Nanobody variants against a Frigoribacterium immunity protein

The target, immunity protein 51 of a polymorphic toxin system from Frigoribacterium: MTTVEATVATIEAEGLDRFRYVIGDGHANEMDALVLTERDGVWTSFFTSERAAVMTTSIRTYENLSDALDDFLHLMRQRAELEVLMTRVRGSNSIAHEE

The starting nanobody: EVQLVESGGRLVRTGGSLRLSCAASGFTVSTARMGWFRQAPGKEREVVAAITKGSGTTWHADSVKGRFTISRDNAKNTVYLQMNSLKPEDTAVYYCAAVTRSGWSIRDADYWGQGTQVTVSS

Here is the predicted structure of the unmutated complex.
């Protein structure tokens, strides 16, 4: 069974906490964050914009915390994969302008 | 009272090496998520390297991997950043940061140092 404690430990060990995230009762105005919150037994994840607005196309719901945490970690890892891809695109552009 | 004090930043030539130190007081560094950030002029602060509490598992950003190494000396309550093969793009103010609260992103560290300037000349 996945727990918040185990998920946070994995996030930190993989350096994924370089990406802003909030699990549980987050404070207002978290910008550029992956958020997992709970209300009335329903777990909801979403990304926020740099203005801390909910990106409604990113909303996911879960029936239980363990499934939410598994998906949360998956999403955090996808952020890392995107970072690697964006680095390669910038490197390719630099090579293309080589004189 | 918690304090983080960076030192060691200076002007170095491309290809040179430098070790930054972050001396901590008011808490034990092995109990906190510790990291190094840098901020170049006109850019956002970015995470360069981090080390987990307890086990000391390290992570380094791809831009510095193989060149920079974060380490921790528990006896001296100090975190280091060894910087090798320095490039002009490494020029920035380097900050030490600590997360002492459980479940917070290192981006939201509760303690920060004053910063130390590293300048890499061509």
């Amino acid at each position: 069974m996945t727990t918040v404690e185990a998920t946070v430990a994995t996030i930190e060990a993989e350096g994924l906490d370089r990406f802003r995230y909030v699990i549980g009762d987050g404070h207002a105005n978290e910008m550029d964050a992956l958020v997992l919150t709970e209300r009335d037994g329903v777990w909801t994840s979403f990304f926020t914009s740099e203005r801390a607005a909910v990106m409604t196309t990113s909303i996911r719901t879960y029936e239980n915390l363990s499934d939410a945490l598994d998906d949360f970690l998956h999403l955090m890892r996808q952020r890392a994969e995107l970072e690697v891809l964006m680095t390669r695109v910038r490197g390719s552009n630099s090579i293309a302008h080589e004189e | 009272e918690v304090q983080l004090v960076e030192s060691g930043g200076r002007l170095v030539r491309t290809g040179g090496s430098l070790r930054l130190s972050c001396a901590a007081s008011g808490f034990t560094v092995s109990t906190a998520r510790m990291g190094w950030f840098r901020q170049a002029p006109g850019k956002e602060r970015e995470v360069v390297a981090a080390i987990t509490k307890g086990s000391g598992t390290t992570w380094h950003a791809d831009s510095v991997k193989g060149r920079f190494t974060i380490s921790r000396d528990n006896a001296k309550n100090t975190v280091y950043l060894q910087m090798n093969s320095l490039k002009p793009e490494d020029t920035a103010v380097y900050y030490c940061a600590a997360v002492t609260r459980s479940g917070w992103s290192i981006r939201d560290a509760d303690y920060w140092g004053q910063g130390t300037q590293v300048t890499v000349s061509s």

The site spans a helical stretch of the target, including E12, A13, D17 and R18, then loop residue R20 and strand residue Y21. In the starting binder, R33 of CDR1 and T52, T57 and W59 of CDR2 face the helical stretch, and framework residue V47 lies against target R18. CDR3 residues W104 to D108 cover target D17, R18, R20, Y21 and H27.

All structures and effects here are computed rather than measured, with each outcome drawn from a comparison of predicted interfaces. Every mutant is made from and compared with the working design, the best design up to that point.

I106Y, in CDR3, underperforms the starting design in silico by a wide margin. Binder I106 rests against target D17 and hydrogen-bonds to it through its backbone, whereas the tyrosine mutant cannot be placed reliably on the target. The larger ring may leave the backbone unable to approach D17. I106 stays.

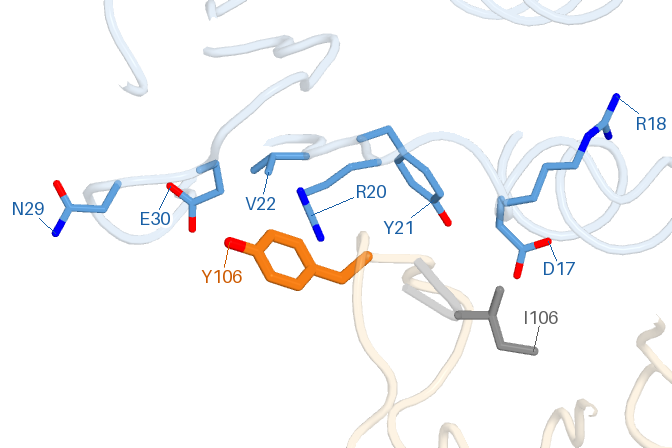
I106Y laid onto the earlier design's pose, with the old side chain in gray, the new one in orange and target residues, including D17, R18 and R20, in blue. Only one of the repeated predictions is pictured each time, with dashes for its possible hydrogen bonds; only those that persist from model to model count as bonds in the text.

W104L, also in CDR3, performs about level with the working design. The tryptophan lies against target H27, while leucine only grazes target E12, D17 and Y21. The large ring therefore seems to contribute little in this background, but leucine brings no advantage and W104 is kept.

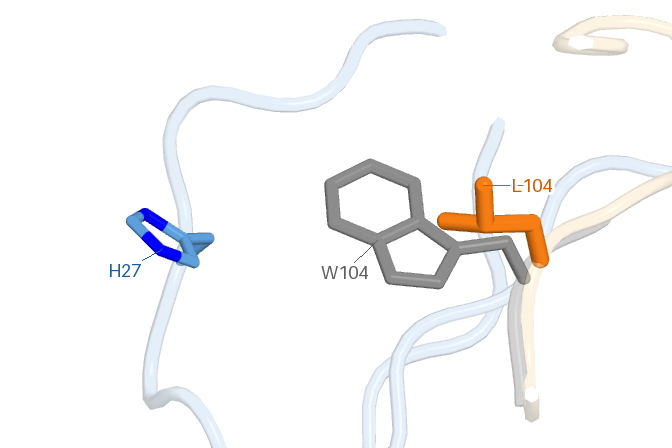
W104L beside target H27.

With S105F, the binder heavily underperforms in silico. This CDR3 serine hydrogen-bonds to the backbone of target D17 and sits against R20 and Y21. Phenylalanine has no hydroxyl and is much bulkier, and the mutant yields no dependable pose, plausibly because the ring does not fit. The serine remains.

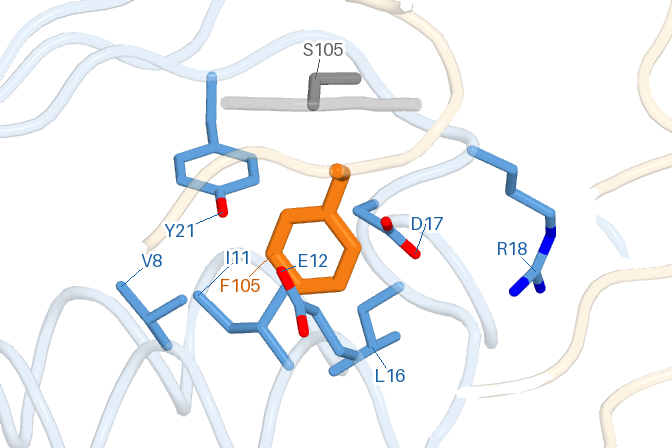
S105F laid onto the earlier pose, near target E12, D17 and Y21.

D108W, further along CDR3, falls far below the working design in silico. The aspartate lies against target R20 and forms a salt bridge with it, while the tryptophan mutant has no trustworthy placement. Lost charge, added bulk or both could be responsible, and the replacement is dropped.

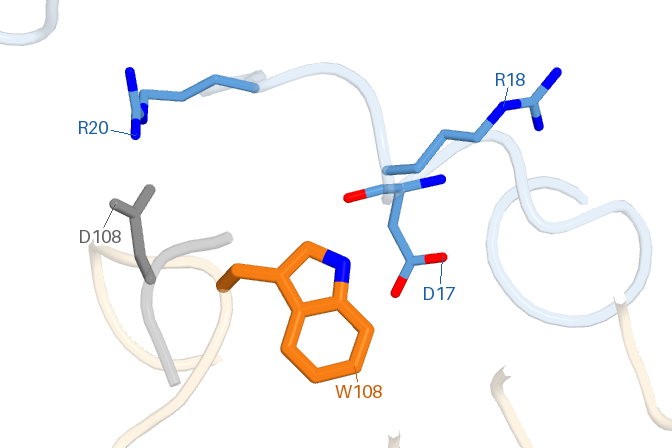
D108W laid onto the earlier pose, with target D17, R18 and R20.

K53R, in CDR2, outperforms the working design in silico. Lysine makes no consistent contact, but arginine forms a salt bridge with target E12. Both are positive, so the longer reach and broader hydrogen-bonding group of arginine probably make the difference. Elsewhere, binder T52 gains contact with target A13, binder G103 forms a backbone-to-backbone hydrogen bond with target I23, and binder W59 loses target E14. K53R is carried forward.

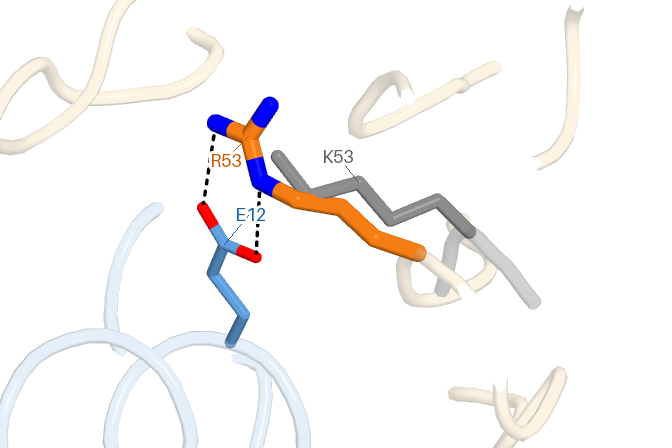
K53R beside target E12.

S105F, now made on the design carrying R53, underperforms severely in silico. Here the serine touches target D17, R20 and Y21 and still bonds to the D17 backbone. Phenylalanine again leaves the complex without a credible pose, so the added CDR2 salt bridge does not rescue it, and it is set aside.

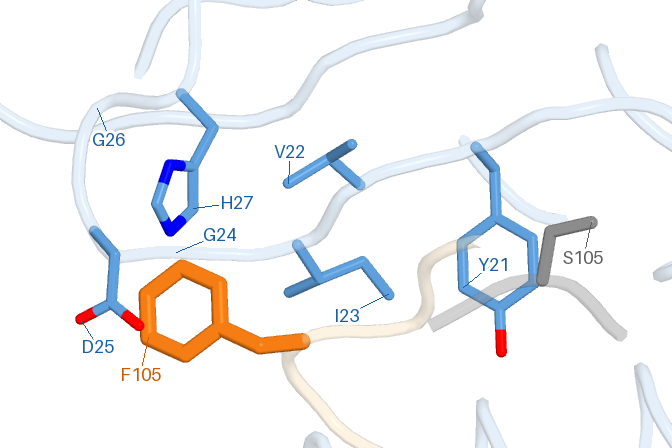
S105F laid onto the earlier pose, alongside target Y21 through H27.

R33T, in CDR1, greatly underperforms in silico. The arginine lies along target E12, hydrogen-bonds to its backbone and forms a salt bridge with target D17. No reliable pose emerges with threonine, which is uncharged and probably too short to span these two acidic residues. R33 is retained.

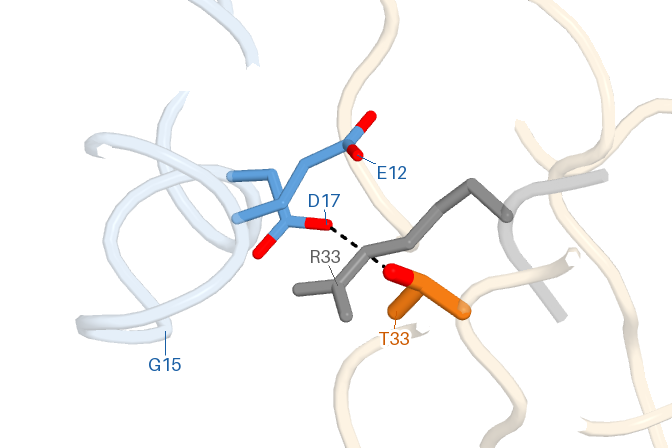
R33T with target E12, G15 and D17.

The CDR3 mutant S105G outperforms the working design in silico. Glycine gives up the serine's hydrogen bond to target D17 and its contact with R20, and only brushes D17 and Y21. Binder I106 also loses its backbone-to-backbone bond with target D17. These losses do not explain the gain. Together with the phenylalanine results, it suggests that the loop benefits from minimal bulk or extra flexibility here. The working design becomes K53R/S105G.

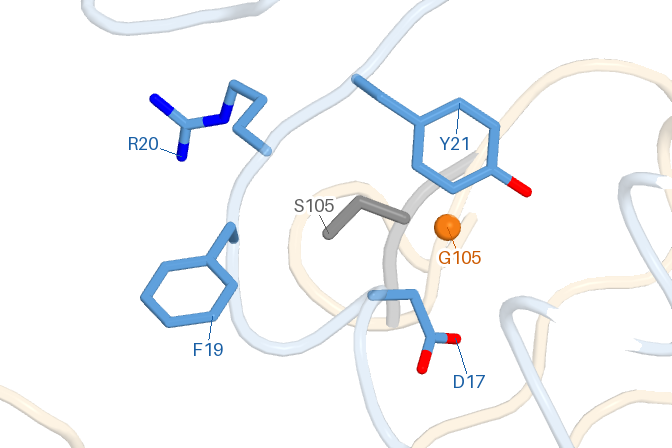
S105G with target D17, F19, R20 and Y21.

D108S leaves the binder far behind the working design in silico. Aspartate pairs with target R20, although it also sits near the like charge of target E30. Serine removes both the attraction and the possible repulsion, and the mutant cannot be positioned with confidence. Since small serine and large tryptophan both fare badly, the negative charge is probably what matters. D108 stays.

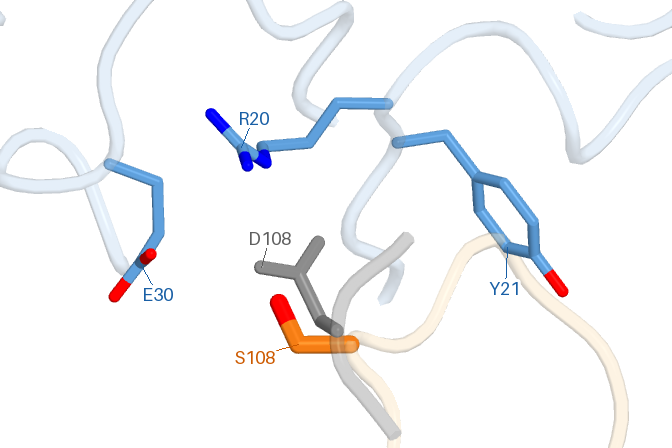
D108S laid onto the earlier pose, near target R20, Y21 and E30.

R107W, at the neighbouring CDR3 position, underperforms sharply in silico. The arginine hydrogen-bonds to the backbone of target R18 and lies against both R18 and R20, despite the nearby positive charge of R20. Tryptophan keeps only the R20 contact, and binder W104 loses its backbone hydrogen bond to target Y21 and its contact with target E30. Arginine's hydrogen bonding and flexible shape appear to outweigh any repulsion, and it is kept.

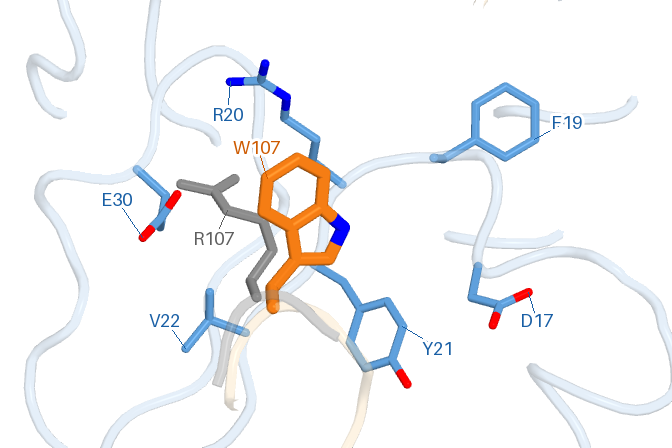
R107W, with the old binder laid onto the new pose, near target D17, R20, Y21 and E30.

With S102M, in CDR3, the binder outperforms the working design in silico. Serine has no regular partner, whereas methionine reaches E5 and V8 on a helical part of the target. A long, flexible, nonpolar side chain plausibly suits the valine and the hydrocarbon portion of the glutamate. Binder W104 meanwhile trades contact with target H27 for D25. The working design is now K53R/S102M/S105G.

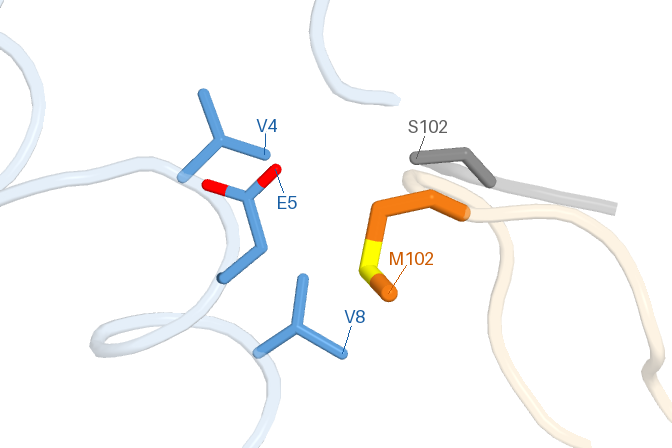
S102M with target V4, E5 and V8.

D108S, repeated in this background, underperforms by a large margin in silico. The salt bridge to target R20 gives way to a glancing contact, and the binder shifts on the target. Binder T52 loses target A13, binder M102 loses target E5, and the backbone of binder I106 no longer bonds to target D17. Such scattered losses suggest that the charge pair helps position the whole nanobody. The aspartate is again retained.

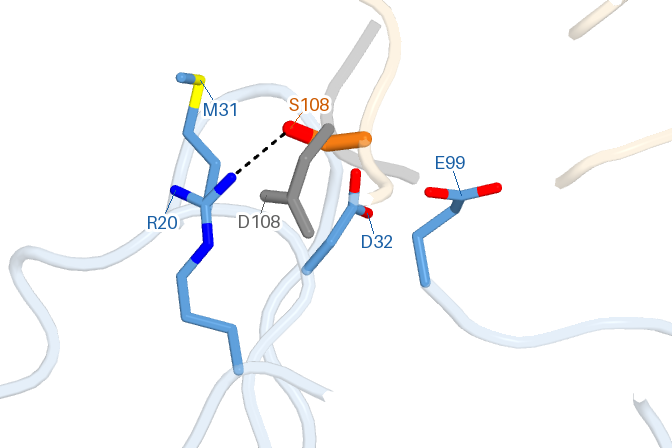
D108S, with the old binder laid onto the new pose, near target R20, M31, D32 and E99.

G103Y, in CDR3, does far worse in silico than the working design. Glycine pairs backbone to backbone with target strand residue I23. Tyrosine instead touches target V4 and hydrogen-bonds to E5, and binder W59 regains target E14. However, binder M102 loses target V8, and binder W104 loses its backbone bond to target Y21 and its contact with V22. The new contacts seem to come at the cost of the loop's close fit along the strand, and G103 stays.

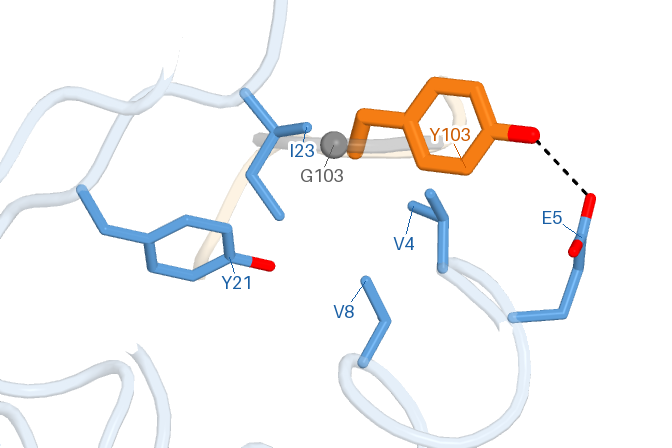
G103Y among target V4, E5, V8, Y21 and I23.

The CDR2 mutant T52H strongly underperforms in silico. Threonine nestles against target E12 and A13, while histidine gives no convincing arrangement of the complex. Its ring may be too large for a position so close to the helix, and it is not adopted.

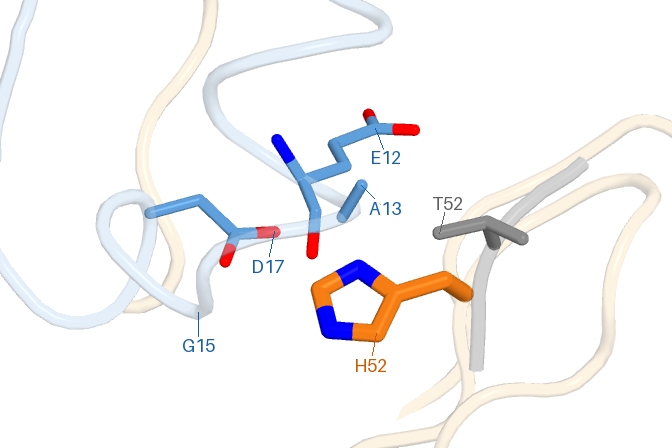
T52H with target E12, A13, G15 and D17.

T52Y trails the working design by a wide margin in silico. In place of threonine's fit against target E12 and A13, there is again no dependable pose to inspect. The shared outcome of two chemically different rings points to limited space, though no small replacement tests that idea. T52 is kept.

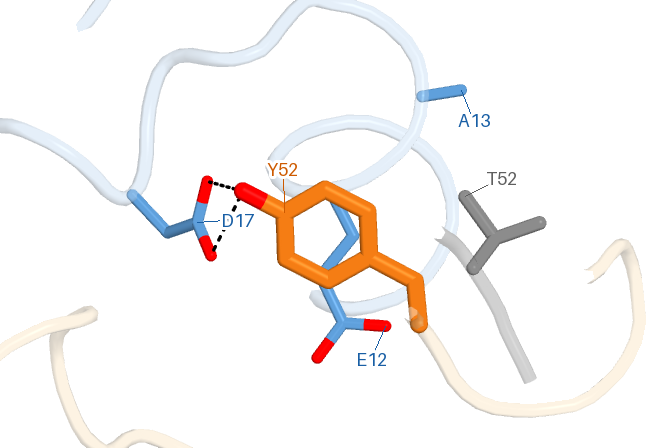
T52Y with target E12, A13 and D17.

R33Q, in CDR1, underperforms heavily in silico. Glutamine still touches target E12 and D17 and hydrogen-bonds to both, but it cannot reproduce arginine's salt bridge with D17. Binder T52 also loses target A13, and binder I106 loses its backbone bond to target D17. Read with R33T, this suggests that neutral polar groups cannot substitute for arginine's charge and reach. R33 remains.

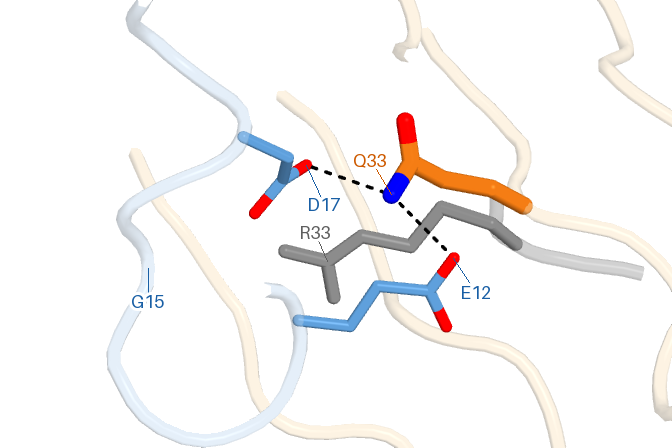
R33Q with target E12, G15 and D17.

G103K greatly underperforms the working design in silico. Lysine lies against target V4 and I23, but glycine's backbone hydrogen bond to I23 is gone, and binder R107 no longer rests on target R20. As with tyrosine, a large side chain appears to keep the two backbones apart, so the glycine is retained.

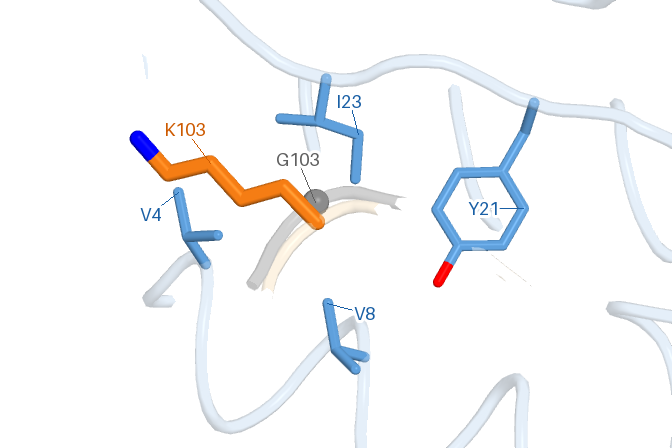
G103K among target V4, V8, Y21 and I23.

The best design overall is K53R/S102M/S105G. It far outperforms the starting nanobody in silico, and its interface is predicted with moderate confidence.

Its sequence: EVQLVESGGRLVRTGGSLRLSCAASGFTVSTARMGWFRQAPGKEREVVAAITRGSGTTWHADSVKGRFTISRDNAKNTVYLQMNSLKPEDTAVYYCAAVTRMGWGIRDADYWGQGTQVTVSS

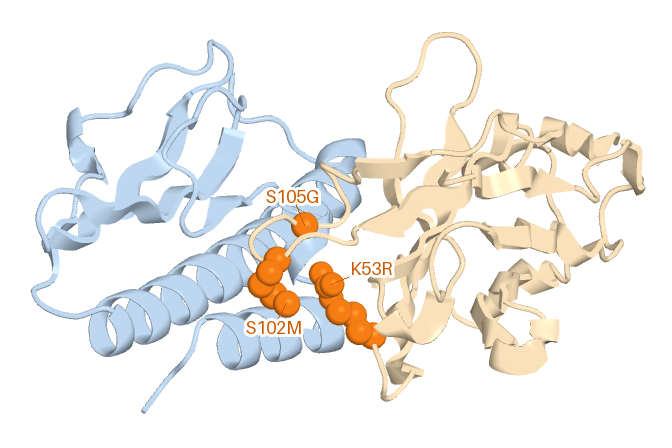
The whole final complex, with the target in pale blue, the binder in pale orange and the side chains that differ from the start as orange spheres.

Against this target, the predictions favor charges matched to particular partners: binder R33 for target D17, binder R53 for target E12, and binder D108 for target R20. They also favor arginine at binder position 107, bonded to the backbone of target R18. Neutral replacements at 33, 107 and 108 all fare much worse, even where they remove a like-charge pairing.

In CDR3, the predictions favor a flexible nonpolar methionine at 102 against target E5 and V8, glycine at 103 for backbone pairing with target I23, glycine at 105, and isoleucine over tyrosine at 106 beside target D17. Position 104 tolerates leucine, at least in the starting background. In CDR2, compact T52 suits target E12 and A13. Binder V47, T57 and W59 also contact the target, but their preferences are untested. The modelled interface is best served by avoiding large side chains at binder positions 52, 103 and 105, even when, as at 103, they make new contacts of their own.